The binder covers a surface of molybdopterin converting factor subunit 1, from Archaea, made of strands, their neighboring loops and a little helix. Aromatic and aliphatic side chains share this surface with charges of both signs.

Target sequence: MLLKVKYFARFRELAGKGEEDFEVGDGINVLDLKKMILNDHPLLLSYESSMIVARNDNFARDEEYLRAGDEIDFFPPVSGG

The binder is an antibody Fv, and its starting sequences are: VH: QVQLVQSGAEVKKPGSSVKVSCKASGGTDRSYLLSWVRQAPGQGLEWMGWILTYQGTTNYAQKFQGRVIITADESSNTAYMELNSLKSEDTAVYYCAKLKPVRSPDGDYIFALIFDIWGQGTMVTVSS VL: DIVLTQTPLSLPVSLGDQASISCRSSQSLLDSDGNTVLHWYLQKPGQSPKLLIYKVSNRDSGVPDRFSGSGSGTDFTLKISRVEAEDLGVYFCSQSEYFEGTTFGAGTKLELK

Co-folded model of the target and the binder:
Amino acid sequence: MLLKVKYFARFRELAGKGEEDFEVGDGINVLDLKKMILNDHPLLLSYESSMIVARNDNFARDEEYLRAGDEIDFFPPVSGG
Amino acid sequence: QVQLVQSGAEVKKPGSSVKVSCKASGGTDRSYLLSWVRQAPGQGLEWMGWILTYQGTTNYAQKFQGRVIITADESSNTAYMELNSLKSEDTAVYYCAKLKPVRSPDGDYIFALIFDIWGQGTMVTVSS
Amino acid sequence: DIVLTQTPLSLPVSLGDQASISCRSSQSLLDSDGNTVLHWYLQKPGQSPKLLIYKVSNRDSGVPDRFSGSGSGTDFTLKISRVEAEDLGVYFCSQSEYFEGTTFGAGTKLELK
Repeated sequence: MLLKVKYFARFRELAGKGEEDFEVGDGINVLDLKKMILNDHPLLLSYESSMIVARNDNFARDEEYLRAGDEIDFFPPVSGG
Repeated sequence: QVQLVQSGAEVKKPGSSVKVSCKASGGTDRSYLLSWVRQAPGQGLEWMGWILTYQGTTNYAQKFQGRVIITADESSNTAYMELNSLKSEDTAVYYCAKLKPVRSPDGDYIFALIFDIWGQGTMVTVSS
Repeated sequence: DIVLTQTPLSLPVSLGDQASISCRSSQSLLDSDGNTVLHWYLQKPGQSPKLLIYKVSNRDSGVPDRFSGSGSGTDFTLKISRVEAEDLGVYFCSQSEYFEGTTFGAGTKLELK
């Protein structure tokens, strides 16, 4: 399934891009995607437990399963500091 | 959709604490970004802090850092705001409000947070 | 810290008038992702605030087209082309950059002459 992933605020700098497409297998959840993202963007690693995730227009918890065409947005909890 | 119902009005003495509750009901969201905003009589709105309920992550306005504690009980879908060391200046209506992410209507990746649902408000009066 | 300054603080009108409310920010509201994060809320007497306009000029669902928002950088305006009785109340501008917190202007009370 195809997902759109976006990085906001400081995460744009740390990922080196604002967005990218992700092709993934079925049956993955937000936690699985986080691990893939951290593998591709190791500068985000310290934010794994504190990053804020939106799935489409709602905040998402780690257990939520992803669906084709989802947009997954990644935010730092606070950009100052 | 989602409704936010707050606890009833309270009268407190200076130096005491107040704990206001905000119960979310209805709707399908499992995670809420909830803010507490207060309004003193005849005055404007003042943001106090927010909580992401399933994570327990908080951010407090600098003015309230050290005096405010925002918590959430996921099992009851209830958030709490505790304000300590009350002064007469803390007399206000206290609102909980849900923050929602939005985009521009044209589908641009522009992302903003707005307060889409507000509780009814809780009057807290601090007087000797 | 960002300061939002609203003018006027009180705006007396007759029904049918055009009304204009200003919000000025102490610094640019253009965030690092290119968004201008300025919003408008209306608080009617005895009610909680309600969203009116988000991101400068986008009307929330159900908001009549007589409301329009404009501006950029530090200067923003809310206009009402023909004031109706249901429009009376206090208008607040606000800003928030994602999860950094929220600032409100002091409010503009729209009231009958």

Binder residues carry HC for the heavy chain or LC for the light chain, numbered sequentially along each; residues without a chain label belong to the target. All structures and binding effects here are computed, and would need confirming by experiment. Each design is built on and compared with the reference, the best design so far.

## Design 1: HC T57Q

Binding to the target under HC T57Q, in CDR-H2, is predicted to be preserved. Threonine has no steady contact, while the longer glutamine reaches the backbone of target S50 and forms a hydrogen bond. A new bond need not bring a net gain, perhaps because it displaces bonds to water. The starting design remains the reference.

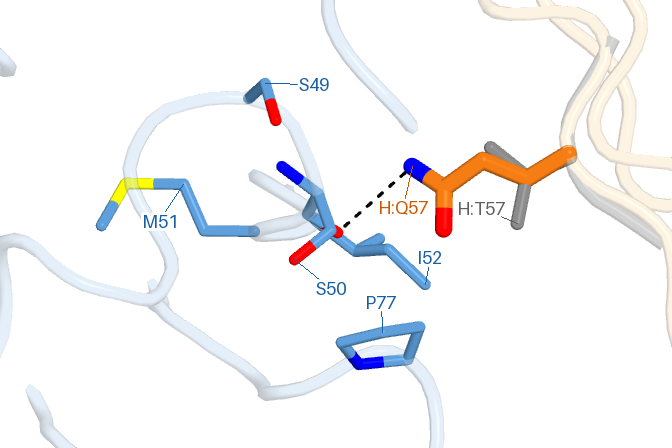
HC T57Q near target S49, S50 and M51, with the old side chain gray, the new one orange and target residues blue. Here and below, any dashes link polar atoms that lie close in one sampled model; the text goes by what most predictions agree on, which may be fewer bonds.

## Design 2: HC F111W

HC F111W, in CDR-H3, leaves the modelled complex about as stable as before. Both rings rest against target F8 and F75, so this aromatic patch appears to accept the larger indole without rewarding it. The mutation is not kept.

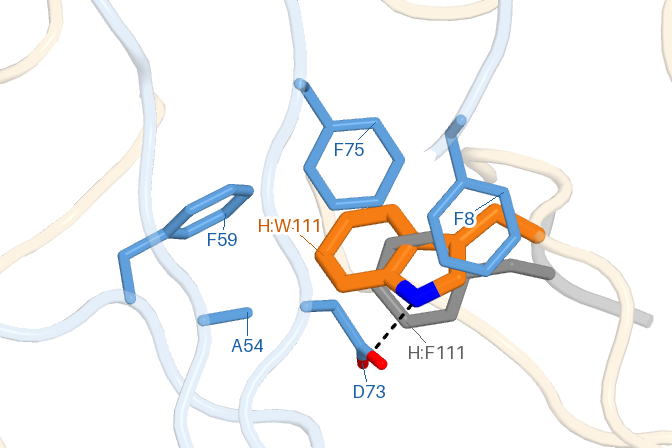
HC F111W beside target F8 and F75.

## Design 3: HC D29N, HC Y109W, LC Y98F

With HC D29N, HC Y109W and LC Y98F, the complex is predicted to form less readily. HC 29, in CDR-H1, trades contact with target N58 for a hydrogen bond to the F59 backbone. HC 109, in CDR-H3, keeps K6 and exchanges E19 for F8, R12 and G18. LC 98, in CDR-L3, adds A9 to F8 and F75. These contacts do not explain the setback, and the reference stands.

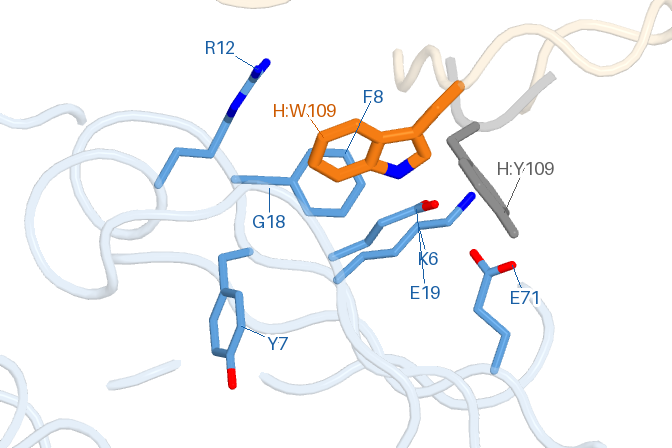
HC Y109W among target K6, F8, R12, G18 and E19.

## Design 4: HC Y109L, HC F111I, LC S32T

Predicted binding is impaired under HC Y109L, HC F111I and LC S32T. HC 109 shifts from target K6 and E19 to F8 and D73, while HC I111 loses hold of F8 and F75. In CDR-L1, the hydrogen bond from the LC 32 backbone to R12 disappears. Replacing broad rings with smaller aliphatic groups plausibly leaves the aromatic patch poorly covered, though no mutation is isolated. None is kept.

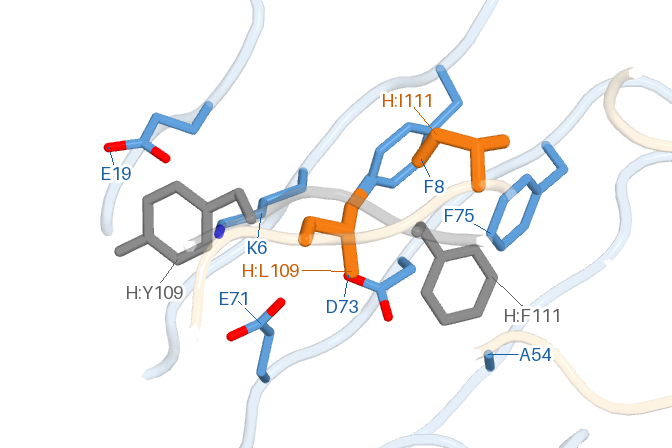
HC Y109L and HC F111I near target K6, F8, D73 and F75.

## Design 5: HC D29S, HC L33M, LC Y98W

Together, HC D29S, HC L33M and LC Y98W destabilize the modelled complex. HC 29 leaves target N58 and only grazes F59. Methionine at HC 33, in CDR-H1, meets F59 as leucine does, and LC W98 adds S79 to F8 and F75. The lost N58 contact or methionine's flexibility might contribute, but the cause is unresolved. The reference is unchanged.

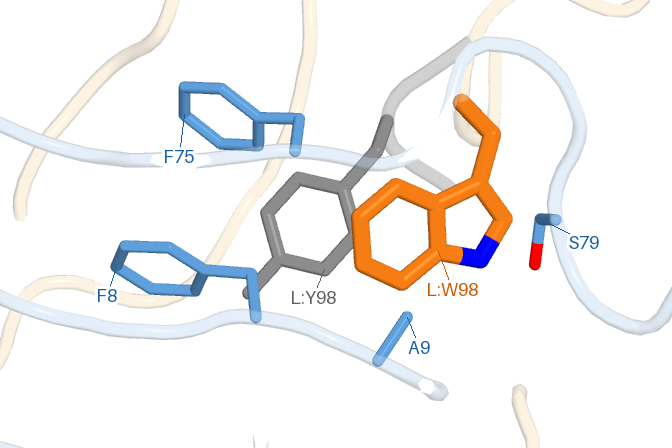
LC Y98W near target F8, F75 and S79.

## Design 6: HC Y54L, LC S32A

Upon HC Y54L and LC S32A, the complex is expected to form far less readily. In the reference, the CDR-H2 tyrosine lies against target R61 and the LC S32 backbone bonds to R12. The variant has no reliable placement, so its contacts cannot be read. Arginine pairs well with a flat ring, which leucine may fail to replace. Both mutations are dropped.

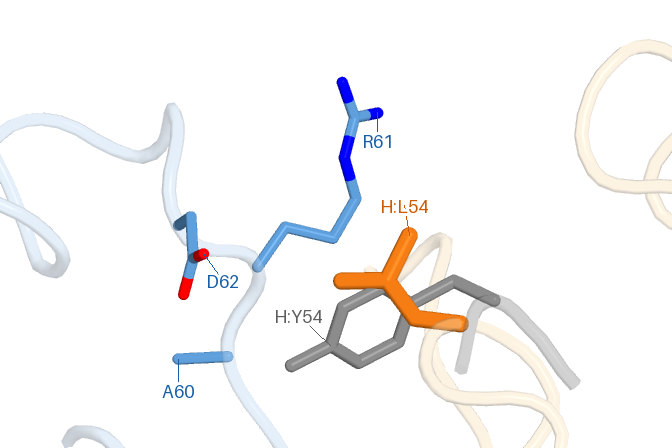
HC Y54L near target A60, R61 and D62.

## Design 7: HC L113S

Binding under HC L113S, in CDR-H3, is predicted to be impaired. Leucine only brushes target F59, and serine has no steady contact. Elsewhere, HC P101 loses target D57 and HC R103 loses its salt bridge to D73. The leucine probably supports the loop that presents these residues, and it stays.

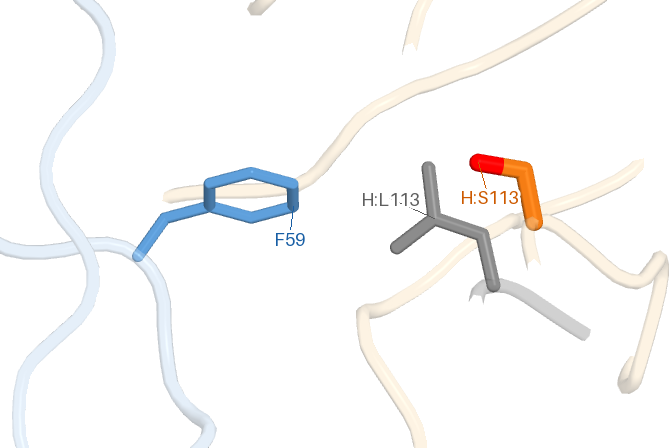
HC L113S near target F59.

## Design 8: HC P101I

HC P101I, in CDR-H3, is predicted to stabilize the complex. Proline and isoleucine both sit against target D57 and F59, so the partners alone do not explain the gain. The branched side chain may fit the F59 ring more closely, or removing proline may let the backbone relax. This design becomes the reference.

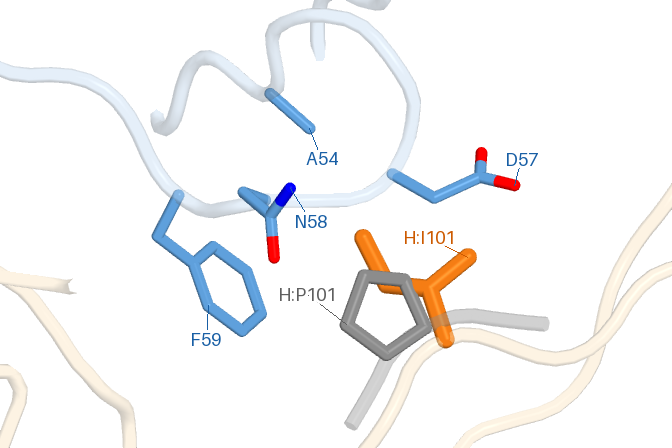
HC P101I beside target D57 and F59.

## Design 9: HC S31N, HC Y54F, HC F111W

With HC S31N, HC Y54F and HC F111W, the modelled complex forms more readily. In CDR-H1, asparagine keeps serine's contact with target F59, and its amide adds hydrogen bonds to the F59 backbone and R61. HC 54 gives up the bond to the A60 backbone that tyrosine makes in the current reference, but now lies across F59 as well as A60 and R61. HC W111 still covers F8 and F75.

Elsewhere, HC Q55 bonds to the target S49 backbone and HC D108 forms a salt bridge with K6. Since HC F111W alone is neutral in Design 2, the other mutations are likelier sources of the gain. All three enter the new reference.

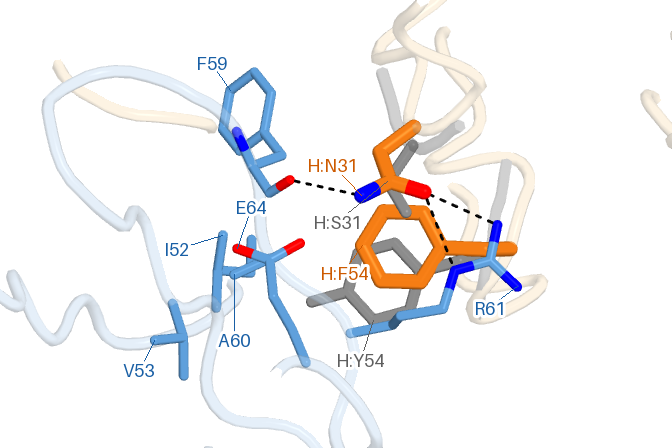
HC Y54F and HC S31N around target F59, A60 and R61.

## Design 10: HC L33F, LC Y98N

Predicted binding is severely impaired under HC L33F and LC Y98N. The reference has HC L33 against target F59 and LC Y98 against F8, A9 and F75; the variant cannot be placed with confidence. Phenylalanine may crowd F59, or the small, polar asparagine may leave a hydrophobic patch uncovered. Neither is kept.

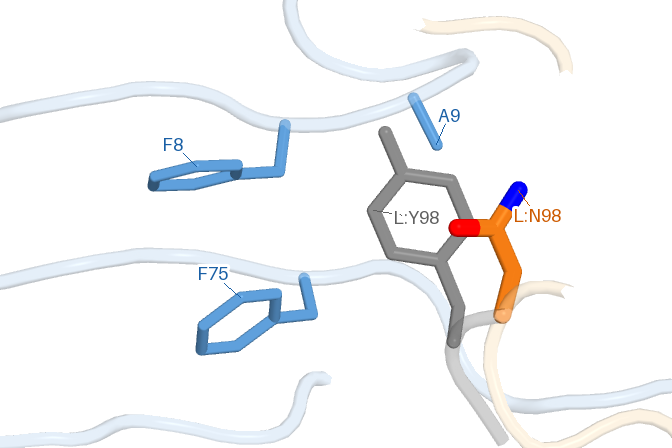
LC Y98N near target F8, A9 and F75.

## Design 11: LC L30V

LC L30V, in CDR-L1, leaves predicted stability about the same. Neither side chain steadily touches the target, which probably explains the tolerance, although HC D108 no longer nestles against target K6. The reference stands.

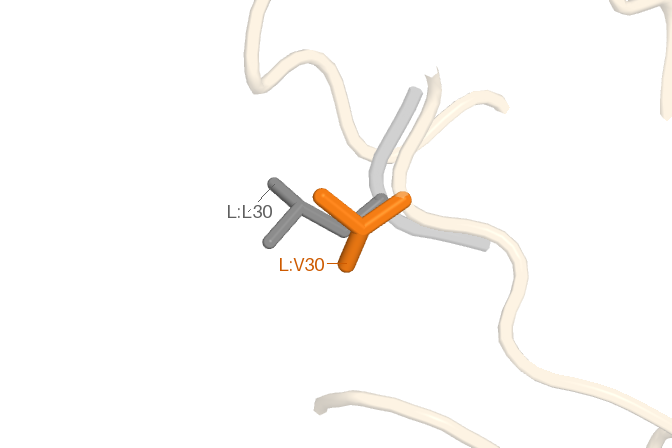
LC L30V, with no target residue near enough to draw.

## Design 12: HC F54L, LC F99N

Upon HC F54L and LC F99N, the complex is predicted to form much less readily. In the reference, HC F54 spans target F59, A60 and R61, while LC F99, in CDR-L3, meets I52, F59 and F75. No trustworthy arrangement emerges without these rings. Leucine at HC 54 again accompanies a large loss, but an amide is also a poor match for the hydrophobic cluster at LC 99. Both are discarded.

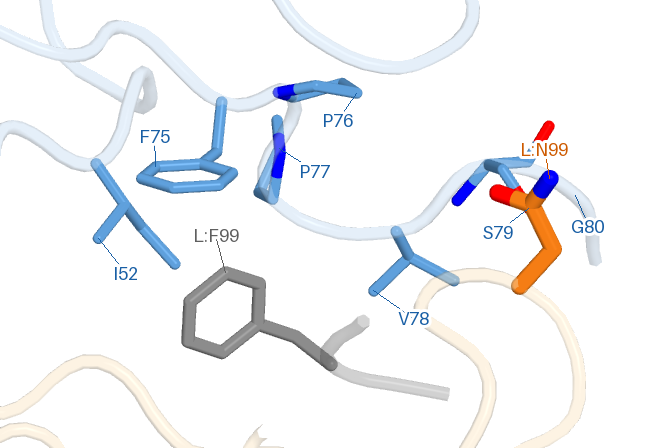
LC F99N, laid onto the earlier design's pose, near target I52, F75 and P77.

## Design 13: HC D29S, HC Q55F

Binding under HC D29S and HC Q55F is expected to be greatly impaired. HC D29 now only skims target N58, while HC Q55, in CDR-H2, bonds to the S49 backbone. The variant's position is too uncertain to give contacts. A bulky ring unable to make that bond is one suspect, though HC D29S also features in unfavorable Design 5. The reference holds.

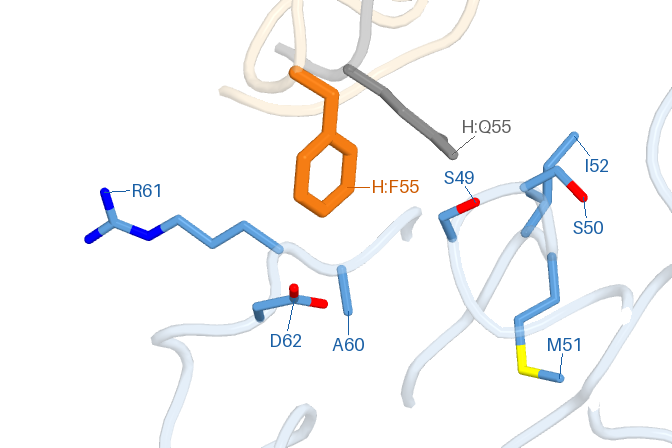
HC Q55F near target S49, S50 and M51.

## Design 14: HC N31T, HC F54Y, LC S32L

The combination of HC N31T, HC F54Y and LC S32L destabilizes the computed complex. Threonine still touches target F59 but lacks asparagine's hydrogen bonds. Tyrosine keeps R61 and bonds to E63, while leaving F59 and A60. LC 32 settles more firmly on A9, but HC Q55 and HC D108 lose their links to S49 and K6. Mirroring Design 9, this suggests that the HC N31 and HC F54 pairing matters, and it stays.

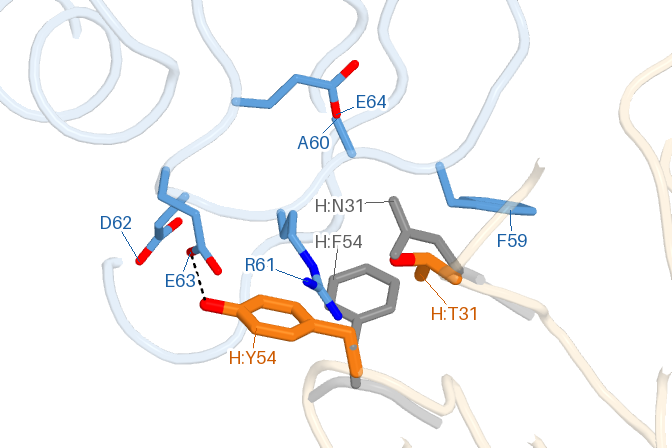
HC F54Y and HC N31T near target F59, A60, R61 and E63.

## Design 15: HC L99Y, LC D33Y, LC F99I

With HC L99Y, LC D33Y and LC F99I, the modelled complex forms less readily. HC 99, in CDR-H3, loses its faint touch on target F59. LC 33, in CDR-L1, gives up a salt bridge with R12 and a bond to the A9 backbone, instead lying against F8 and R12 and bonding to the Y7 backbone. LC I99 keeps F75 but loses I52 and F59, and HC R103 loses D73. The new contacts apparently cannot offset the lost charge pairing and ring coverage, so the reference remains.

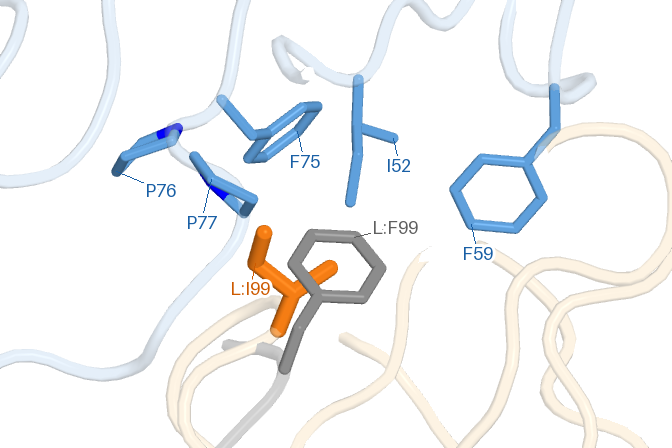
LC F99I near target I52, F59 and F75.

## Design 16: LC Y98M, LC F99V

Predicted binding is impaired under LC Y98M and LC F99V. Methionine leaves target F8 and A9 and takes over LC F99's partners, I52, F59 and F75, while valine merely grazes A9, P76, V78 and S79. The links to S49 and K6 from HC Q55 and HC D108 also go. One flexible chain seems unable to do the work of two rings. Neither mutation is kept.

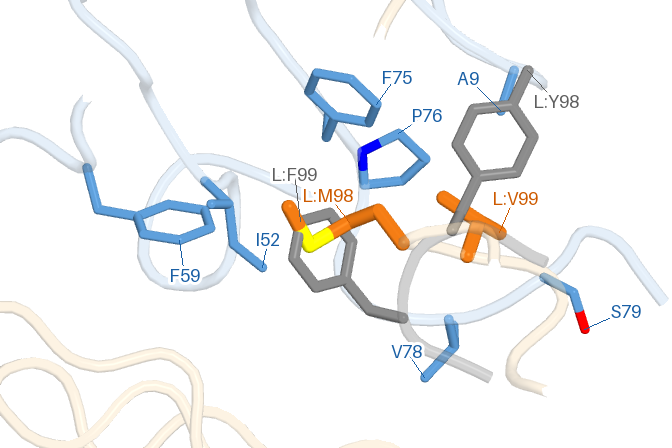
LC F99V and LC Y98M near target I52, F59, F75 and V78.

## Design 17: HC Q55N, HC T57Q

HC Q55N with HC T57Q is predicted to stabilize the complex. The shorter HC N55 gives up the bond to the target S49 backbone and has no steady contact. HC 57, previously out of touch, now bonds to the S50 backbone and also rests against that residue. Because HC T57Q alone is neutral in Design 1, the gain may depend on its shorter neighbor or on the mutations adopted since. This is the new reference.

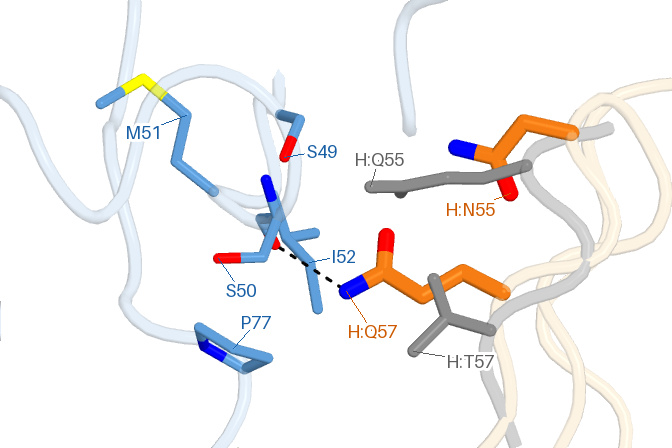
HC T57Q and HC Q55N near target S49 and S50.

## Design 18: HC G107D, HC D108P, LC D60F

Upon HC G107D, HC D108P and LC D60F, the complex is expected to form about as readily. HC 107 in CDR-H3 and LC 60 in CDR-L2 have no steady target contact before or after. At HC 108, proline rests against target K6 in place of a hydrogen bond from the binder's backbone, apparently an even exchange. The reference is retained.

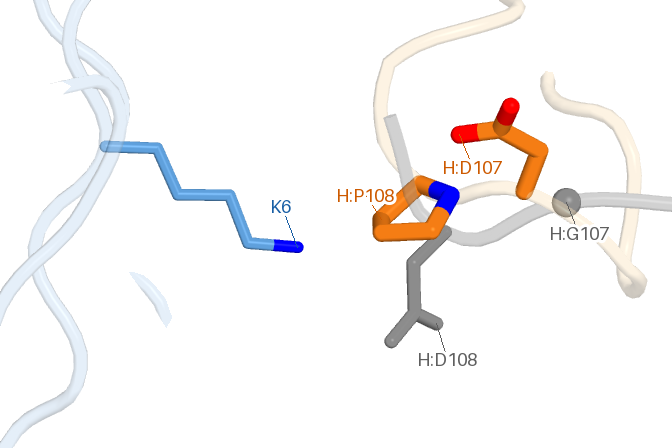
HC D108P and HC G107D near target K6.

## What the target wants

The best design overall is Design 17, predicted to bind far better than the start and modelled with a confident interface. It carries HC S31N, Y54F, Q55N, T57Q, P101I and F111W.

Final sequences: VH: QVQLVQSGAEVKKPGSSVKVSCKASGGTDRNYLLSWVRQAPGQGLEWMGWILTFNGQTNYAQKFQGRVIITADESSNTAYMELNSLKSEDTAVYYCAKLKIVRSPDGDYIWALIFDIWGQGTMVTVSS VL: DIVLTQTPLSLPVSLGDQASISCRSSQSLLDSDGNTVLHWYLQKPGQSPKLLIYKVSNRDSGVPDRFSGSGSGTDFTLKISRVEAEDLGVYFCSQSEYFEGTTFGAGTKLELK

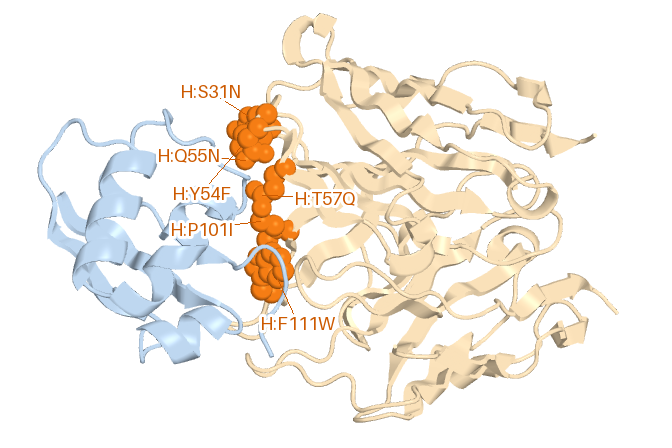
The whole final complex, with the target pale blue, the binder pale orange and side chains that differ from the start as orange spheres.

The predictions favor broad hydrophobic coverage of target F8, I52, F59 and F75. Aromatic rings at LC 98, LC 99 and HC 111 supply much of it, with phenylalanine or tryptophan serving at HC 111. Aliphatic HC L33, L52 and I101 surround target F59, and HC F54 extends across A60 and R61. Only HC P101I shows a gain in isolation.

Around this core, the favored designs use amides at HC 31 and HC 57 to reach exposed target backbone, with asparagine at HC 55. They also keep complementary charges: HC R103 with target D57, E71 and D73, HC E74 with R61, and LC D33 with R12. HC Y109 covers the neighboring K6, F8, R12 and G18.

The predictions argue against replacing the interface rings with aliphatic or small polar side chains, and against adding rings at HC 33 or HC 55, although that evidence comes from combined mutations. They also favor keeping leucine over serine at HC 113, where a residue with little direct contact appears to hold the binding loop in place.